# Substitutions in a minibinder against a BlaI/MecI/CopY family regulator

The target is a BlaI/MecI/CopY family transcriptional regulator from Duncaniella muris, possibly a single domain of it.

Target sequence: MMEQLTKREEEVMNKFWEKGEATVKEIIATYPEPRPSRTAISTFVKFLVDKGFLGHKPAGNNGFIYYPLIQ

Starting binder: QLSAKAIKIIILLIKILLRRLRGEREDRRLDREFDRELDQAVQQTALVRELISAAVEVFDYLERGDYREAERILRDPRYRPLPYLIRIAANQ

All structures here are computer models, and every effect on binding is predicted from them rather than measured.

## Trial 1: Q43P/S53T/V56F

Q43P/S53T/V56F ranks far above the starting design and becomes the baseline. On binder helix 3, V56 touches the target's A40 and F44, while F56 also reaches T39 and T43. T53 keeps target F44 but loses T6, loop residue P43 grazes target D50, and binder E57 gains a salt bridge to target R8. Fuller coverage by the ring is a plausible reason, though no substitution is isolated.

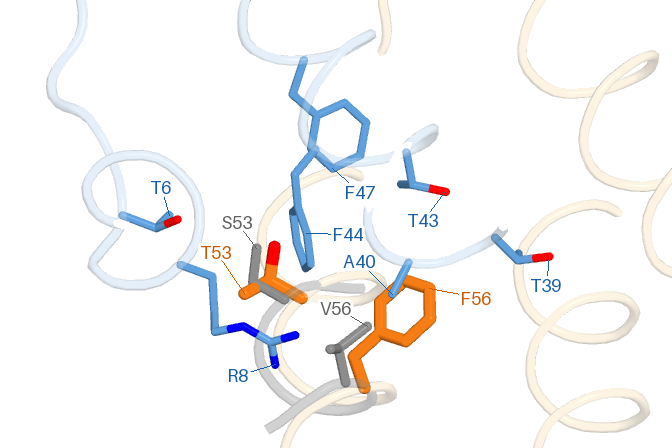
V56F and S53T near target T39, A40, T43 and F44, with old side chains gray, new ones orange and target residues blue. Throughout, dashed lines are the polar contacts of just the one model drawn; the text follows the consensus of the predictions, so the two can differ.

## Trial 2: D31E/P43Q/F56V

D31E/P43Q/F56V scores below the baseline and is dropped. On helix 2, E31 trades a hydrogen bond with target T39 for a salt bridge with R38. The reversions give up position 56's packing on target T39 and T43 and the loop's light touch on D50, and binder E57 loses its salt bridge. These losses probably outweigh anything E31 adds.

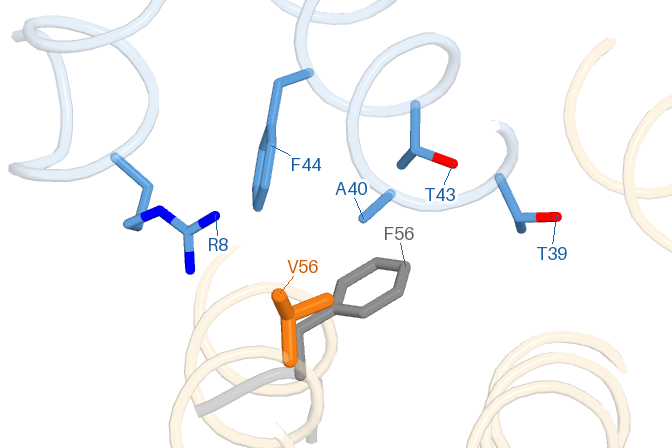
F56V beside target T39, A40, T43 and F44.

## Trial 3: L38Y/D39T/R49V

With L38Y/D39T/R49V, the binder is much less likely to bind, by the model, and the baseline stays. No reliable pose emerges, so only the old contacts offer clues. L38, on helix 2, lies against target T43, K46 and F47, and D39 brushes K46. R49, on helix 3, meets target F47 and K51 and pairs with E3. Disturbing both helices around F47 may be too much.

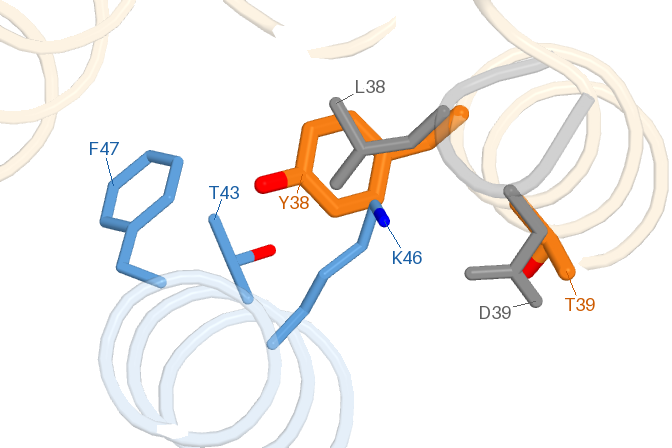
L38Y and D39T with target T43, K46 and F47.

## Trial 4: D31E/F34Y

The predicted effect of D31E/F34Y is positive, and both substitutions enter the baseline. The longer acid again reaches target R38. Y34 keeps the ring against target T39, and its hydroxyl allows a new hydrogen bond to T43. Either could contribute, and D31E's return in a better design suggests that the reversions were the trouble in trial 2.

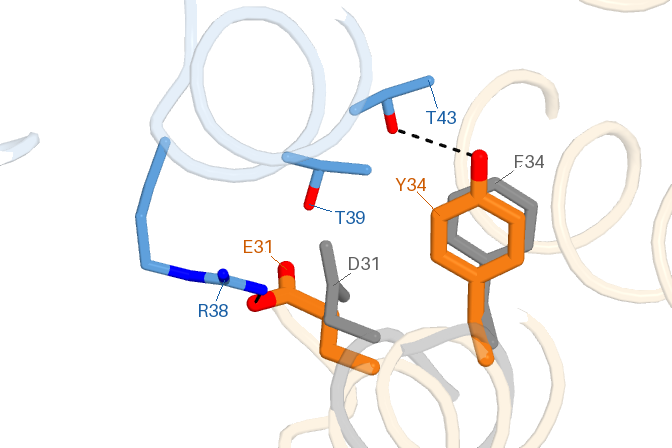
F34Y and D31E facing target R38, T39 and T43.

## Trial 5: R20F/D35E/L38K

Predicted binding is much weaker for R20F/D35E/L38K, which is set aside. On helix 1, R20 only skims target S37, whereas F20 settles among target Y31, P36, A40, I41 and F44. However, the pose shifts: binder positions 31 and 35 both lose their salt bridges to target R38, and K38 hardly reaches the like-charged target K46. The new packing apparently cannot repay what helix 2 loses.

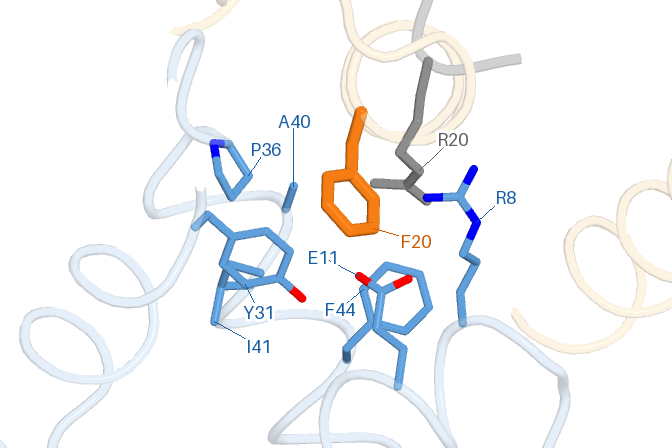
R20F among target Y31, P36, A40, I41 and F44, with the old binder laid onto the new pose.

## Trial 6: E31Q/Y34F/E57L

E31Q/Y34F/E57L ranks far lower, leaving the baseline unchanged. Neutral Q31 hydrogen bonds to target T39 instead of pairing with R38, F34 lacks the hydroxyl for target T43, and L57 lets go of target R8. Together, the results suggest that these polar contacts matter, especially the acids facing the target's arginines.

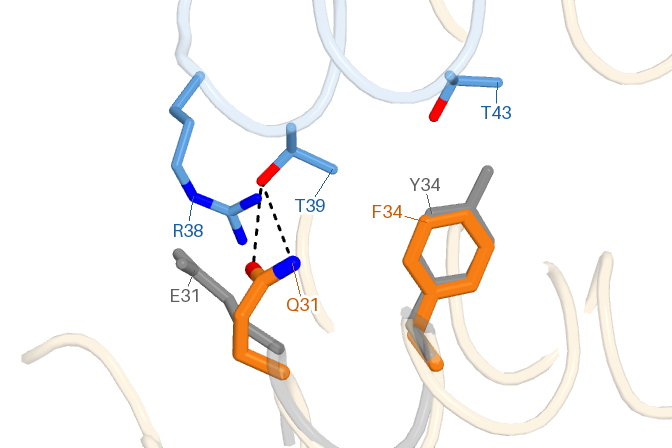
Y34F and E31Q next to target R38, T39 and T43.

## Trial 7: E31K/L38P/F56Y

E31K/L38P/F56Y scores far below the baseline and is discarded. The model cannot place it with confidence, but each change has a possible cost. K31 puts a positive charge where an acid paired with target R38, proline at 38 tends to break a helix, and Y56 brings a hydroxyl to the patch around target A40 and F44.

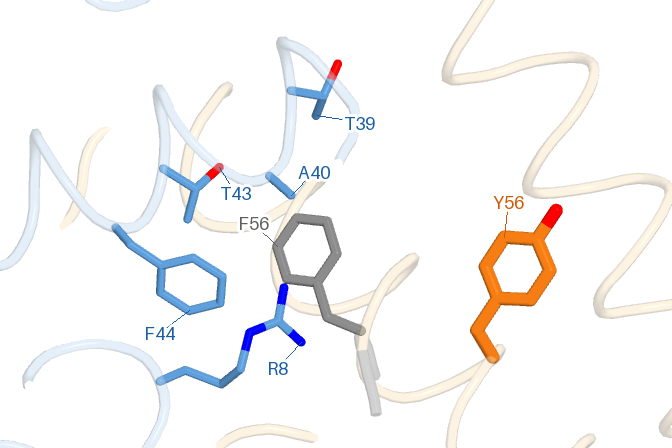
F56Y near target T39, A40, T43 and F44, with the variant laid onto the earlier design's pose.

## Trial 8: D35A/E57D/R80A

D35A/E57D/R80A ranks about level, so the baseline is kept. A35 loses a salt bridge to target R38, perhaps tolerably because binder E31 still serves that arginine. D57 preserves the pairing with target R8, which also gains a hydrogen bond to binder F56's backbone. Position 80, on helix 5, has no lasting target contact either way.

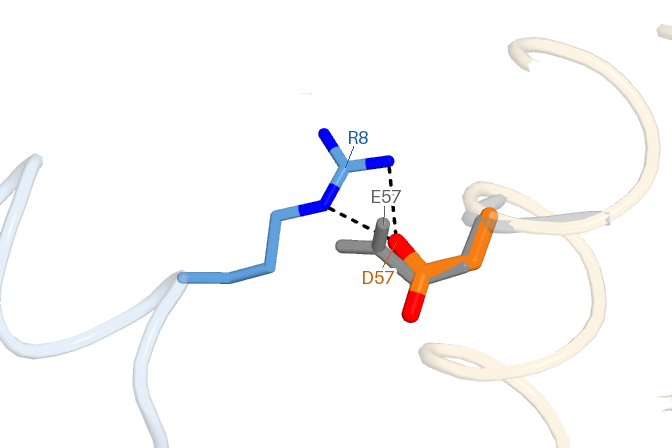
E57D opposite target R8.

## Trial 9: L38A/A46V/R49Y

For L38A/A46V/R49Y the predicted effect is strongly negative, and none is carried forward. A38 loses target T43 and only grazes K46, while V46, on helix 3, drops a faint contact with target E3. Y49 keeps target F47 and K51 and hydrogen bonds to D50, but forfeits the E3 salt bridge. Lost leucine packing and lost charge pairing are both candidate causes.

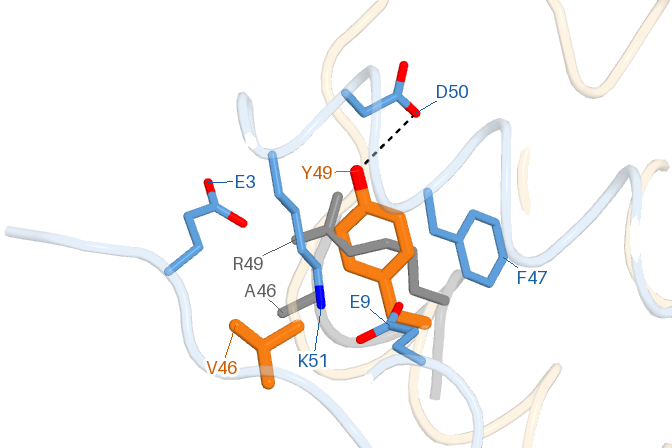
R49Y and A46V with target E3, F47, D50 and K51.

## Trial 10: L13H/L38G

L13H/L38G has much weaker predicted binding and is not kept. H13, on helix 1, loses a marginal touch on target T39. G38 has only a backbone hydrogen bond to target K46 in place of leucine's packing, and binder T53 and F56 slip off target F44 and T39, respectively. Glycine likely leaves a gap and loosens helix 2, although histidine may also cost something.

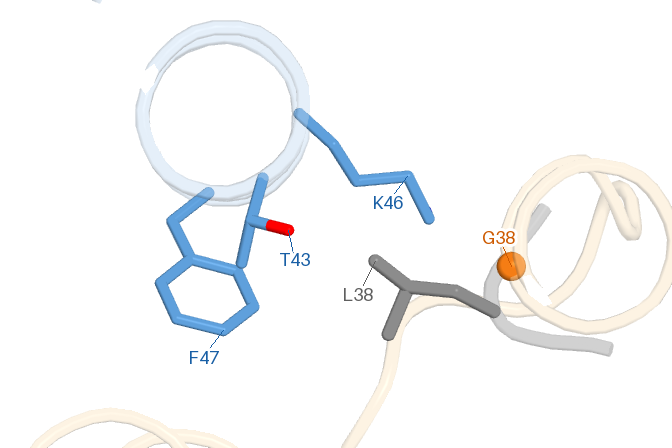
L38G beside target T43, K46 and F47.

## Trial 11: E31D/Y34R/E57K

By the model, E31D/Y34R/E57K is far less likely to bind, so the baseline stands. There is no dependable pose to inspect. The acid facing target R38 is shortened, the ring on target T39 becomes a cation, and lysine replaces the partner of target R8. Repulsion from this arginine-bearing surface is a reasonable guess.

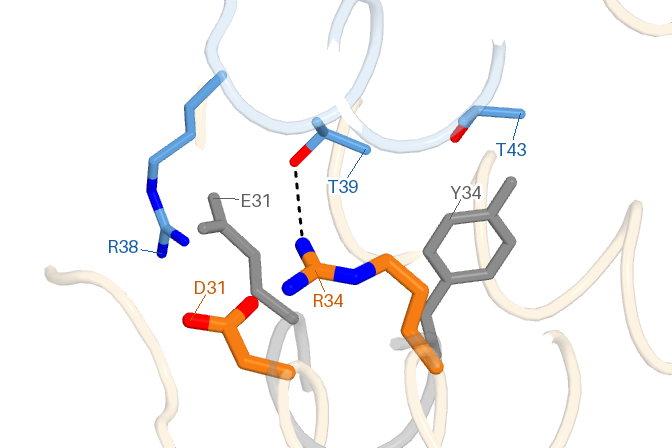
Y34R and E31D near target R38, T39 and T43.

## Trial 12: E57D/D60E/R68A

E57D/D60E/R68A scores about the same and does not replace the baseline. Both helix 3 acids keep their salt bridges to target R8, and position 68, on helix 4, stays out of steady contact. That flexible arginine seems to accept either length of acid.

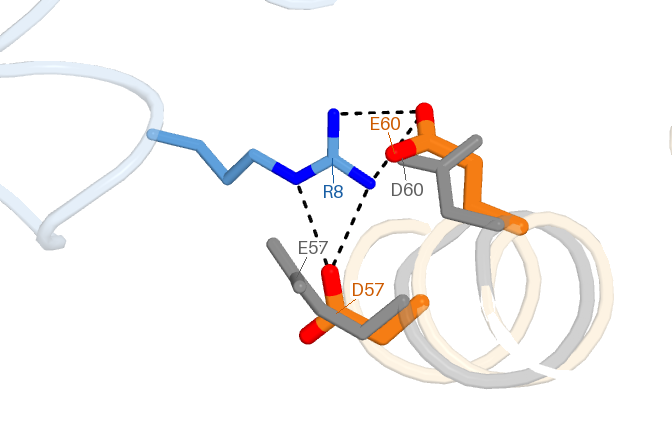
E57D and D60E around target R8.

## Trial 13: Y34F/T53S/F56V

Y34F/T53S/F56V ranks lower and is left behind. F34 loses the hydrogen bond to target T43, and V56 withdraws from T39 and T43. S53 leaves target F44 for T6 and R8, while binder I16 and R20 regain contacts with target T39, R35 and S37. As in trial 2, these gains do not seem to make up for the reversions.

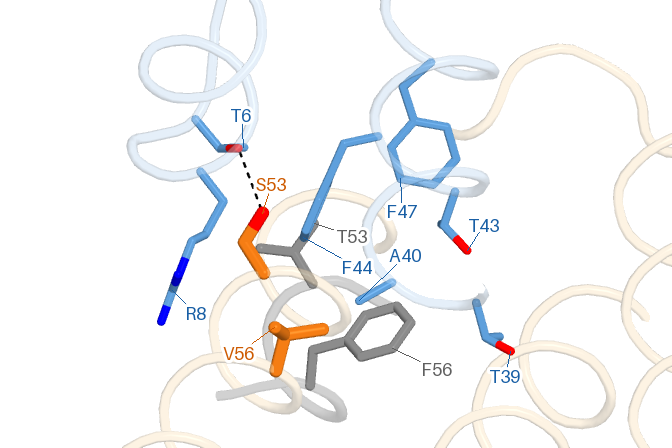
F56V and T53S with target T6, R8, A40, T43 and F44.

## Trial 14: F56L/D60E

The predicted effect of F56L/D60E is roughly neutral, and the baseline is retained. L56 still covers target A40, T43 and F44, binder I16 picks up target T39, and E60 keeps target R8. Leucine reaches T43 where valine does not, which suggests that enough nonpolar bulk matters more here than aromaticity.

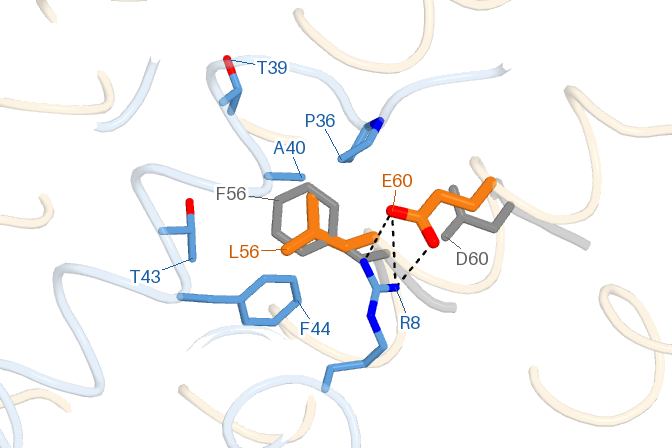
F56L and D60E near target R8, A40, T43 and F44.

## Trial 15: L13F/V42G/E57D

L13F/V42G/E57D scores above the baseline and takes its place. Where L13 only skims target T39, F13 lies across T39, A40 and T43, as binder F56 releases T39 and T43. In the loop, G42 makes a backbone hydrogen bond to target K46 that valine did not, and binder Q44 reaches target F47. D57 keeps target R8. Since E57D appeared in two neutral trials, the ring or the loop is the likelier source of the gain.

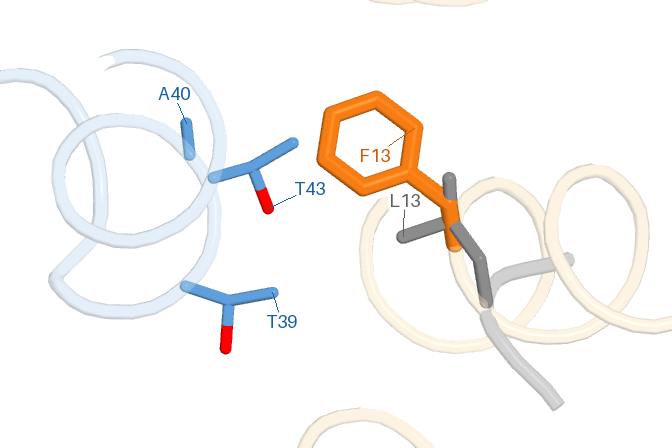
L13F against target T39, A40 and T43.

## Trial 16: F13L/E31Y/R64M

Predicted binding falls sharply with F13L/E31Y/R64M, and the baseline holds. L13 retreats to a light touch on target T39. Y31 contacts target T39 and hydrogen bonds to S42, but neither it nor binder D35 pairs with target R38. M64, on helix 3, loses target P34. The uncovered patch and the abandoned arginine probably both hurt.

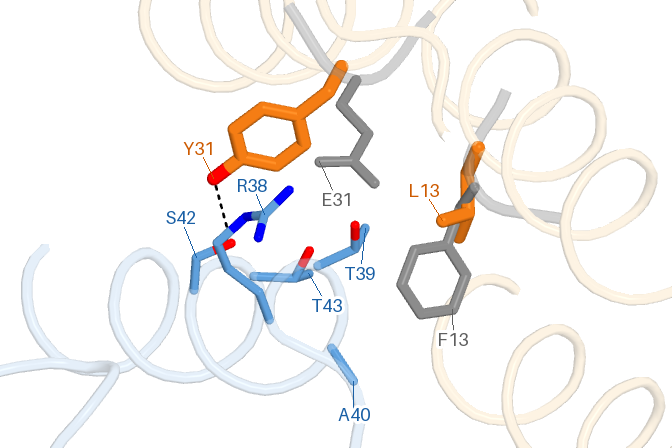
E31Y and F13L with target R38, T39, A40, S42 and T43.

## Trial 17: L38F/P43Y/F56M

L38F/P43Y/F56M ranks far lower and is not adopted. F38 keeps target K46 but exchanges T43 for F47, and Y43 loses the proline's contact with target D50. M56 touches the same target residues as F56: R8, P36, A40 and F44. These modest contact changes do not readily explain so large a drop.

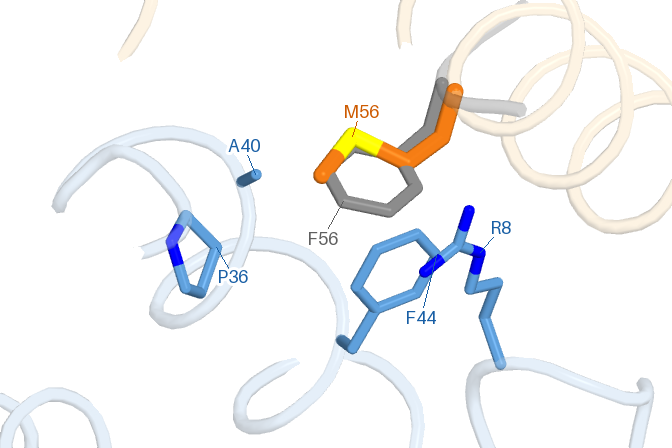
F56M among target R8, P36, A40 and F44.

## The resulting design

The best design is that of trial 15, carrying L13F/D31E/F34Y/V42G/Q43P/S53T/V56F/E57D. It ranks far above the start, with a confidently modelled interface.

Final binder: QLSAKAIKIIILFIKILLRRLRGEREDRRLEREYDRELDQAGPQTALVRELITAAFDVFDYLERGDYREAERILRDPRYRPLPYLIRIAANQ

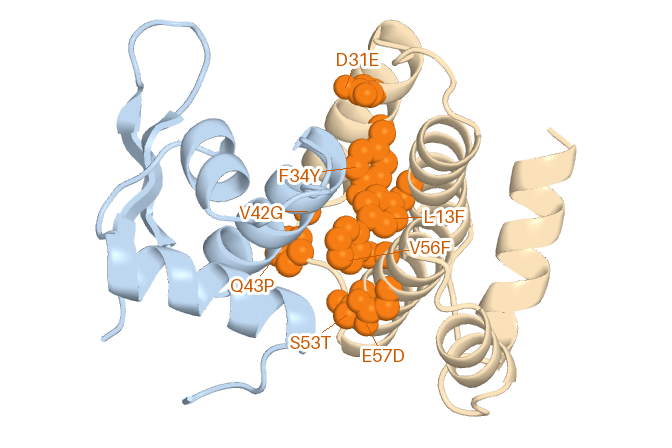
The final complex, with the target pale blue, the binder pale orange and side chains that differ from the start as orange spheres.

## What this target wants

The predictions favor broad nonpolar coverage of the target helix bearing T39, A40, T43 and F44. Binder F13 and F56 supply it, with Y34 adding a hydrogen bond to target T43. Leucine looks tolerable at 56, whereas valine appears too small. Leucine is the safest choice at binder position 38, against target T43 and K46: every variant replacing it ranks far lower, though always with other changes present.

Around that core, the predictions favor acids opposite the target's arginines: glutamate at binder position 31 for R38, and either acid at 57 for R8. Binder D35 looks more dispensable. The binder's G42, P43 and Q44 loop and R49 cover the target's K46, F47, D50 and K51 region, though their separate contributions are unresolved.

By these predictions, avoid neutral or positive residues at binder positions 31 and 57, replacements for L38, and new packing that comes at the price of the salt bridges to target R38.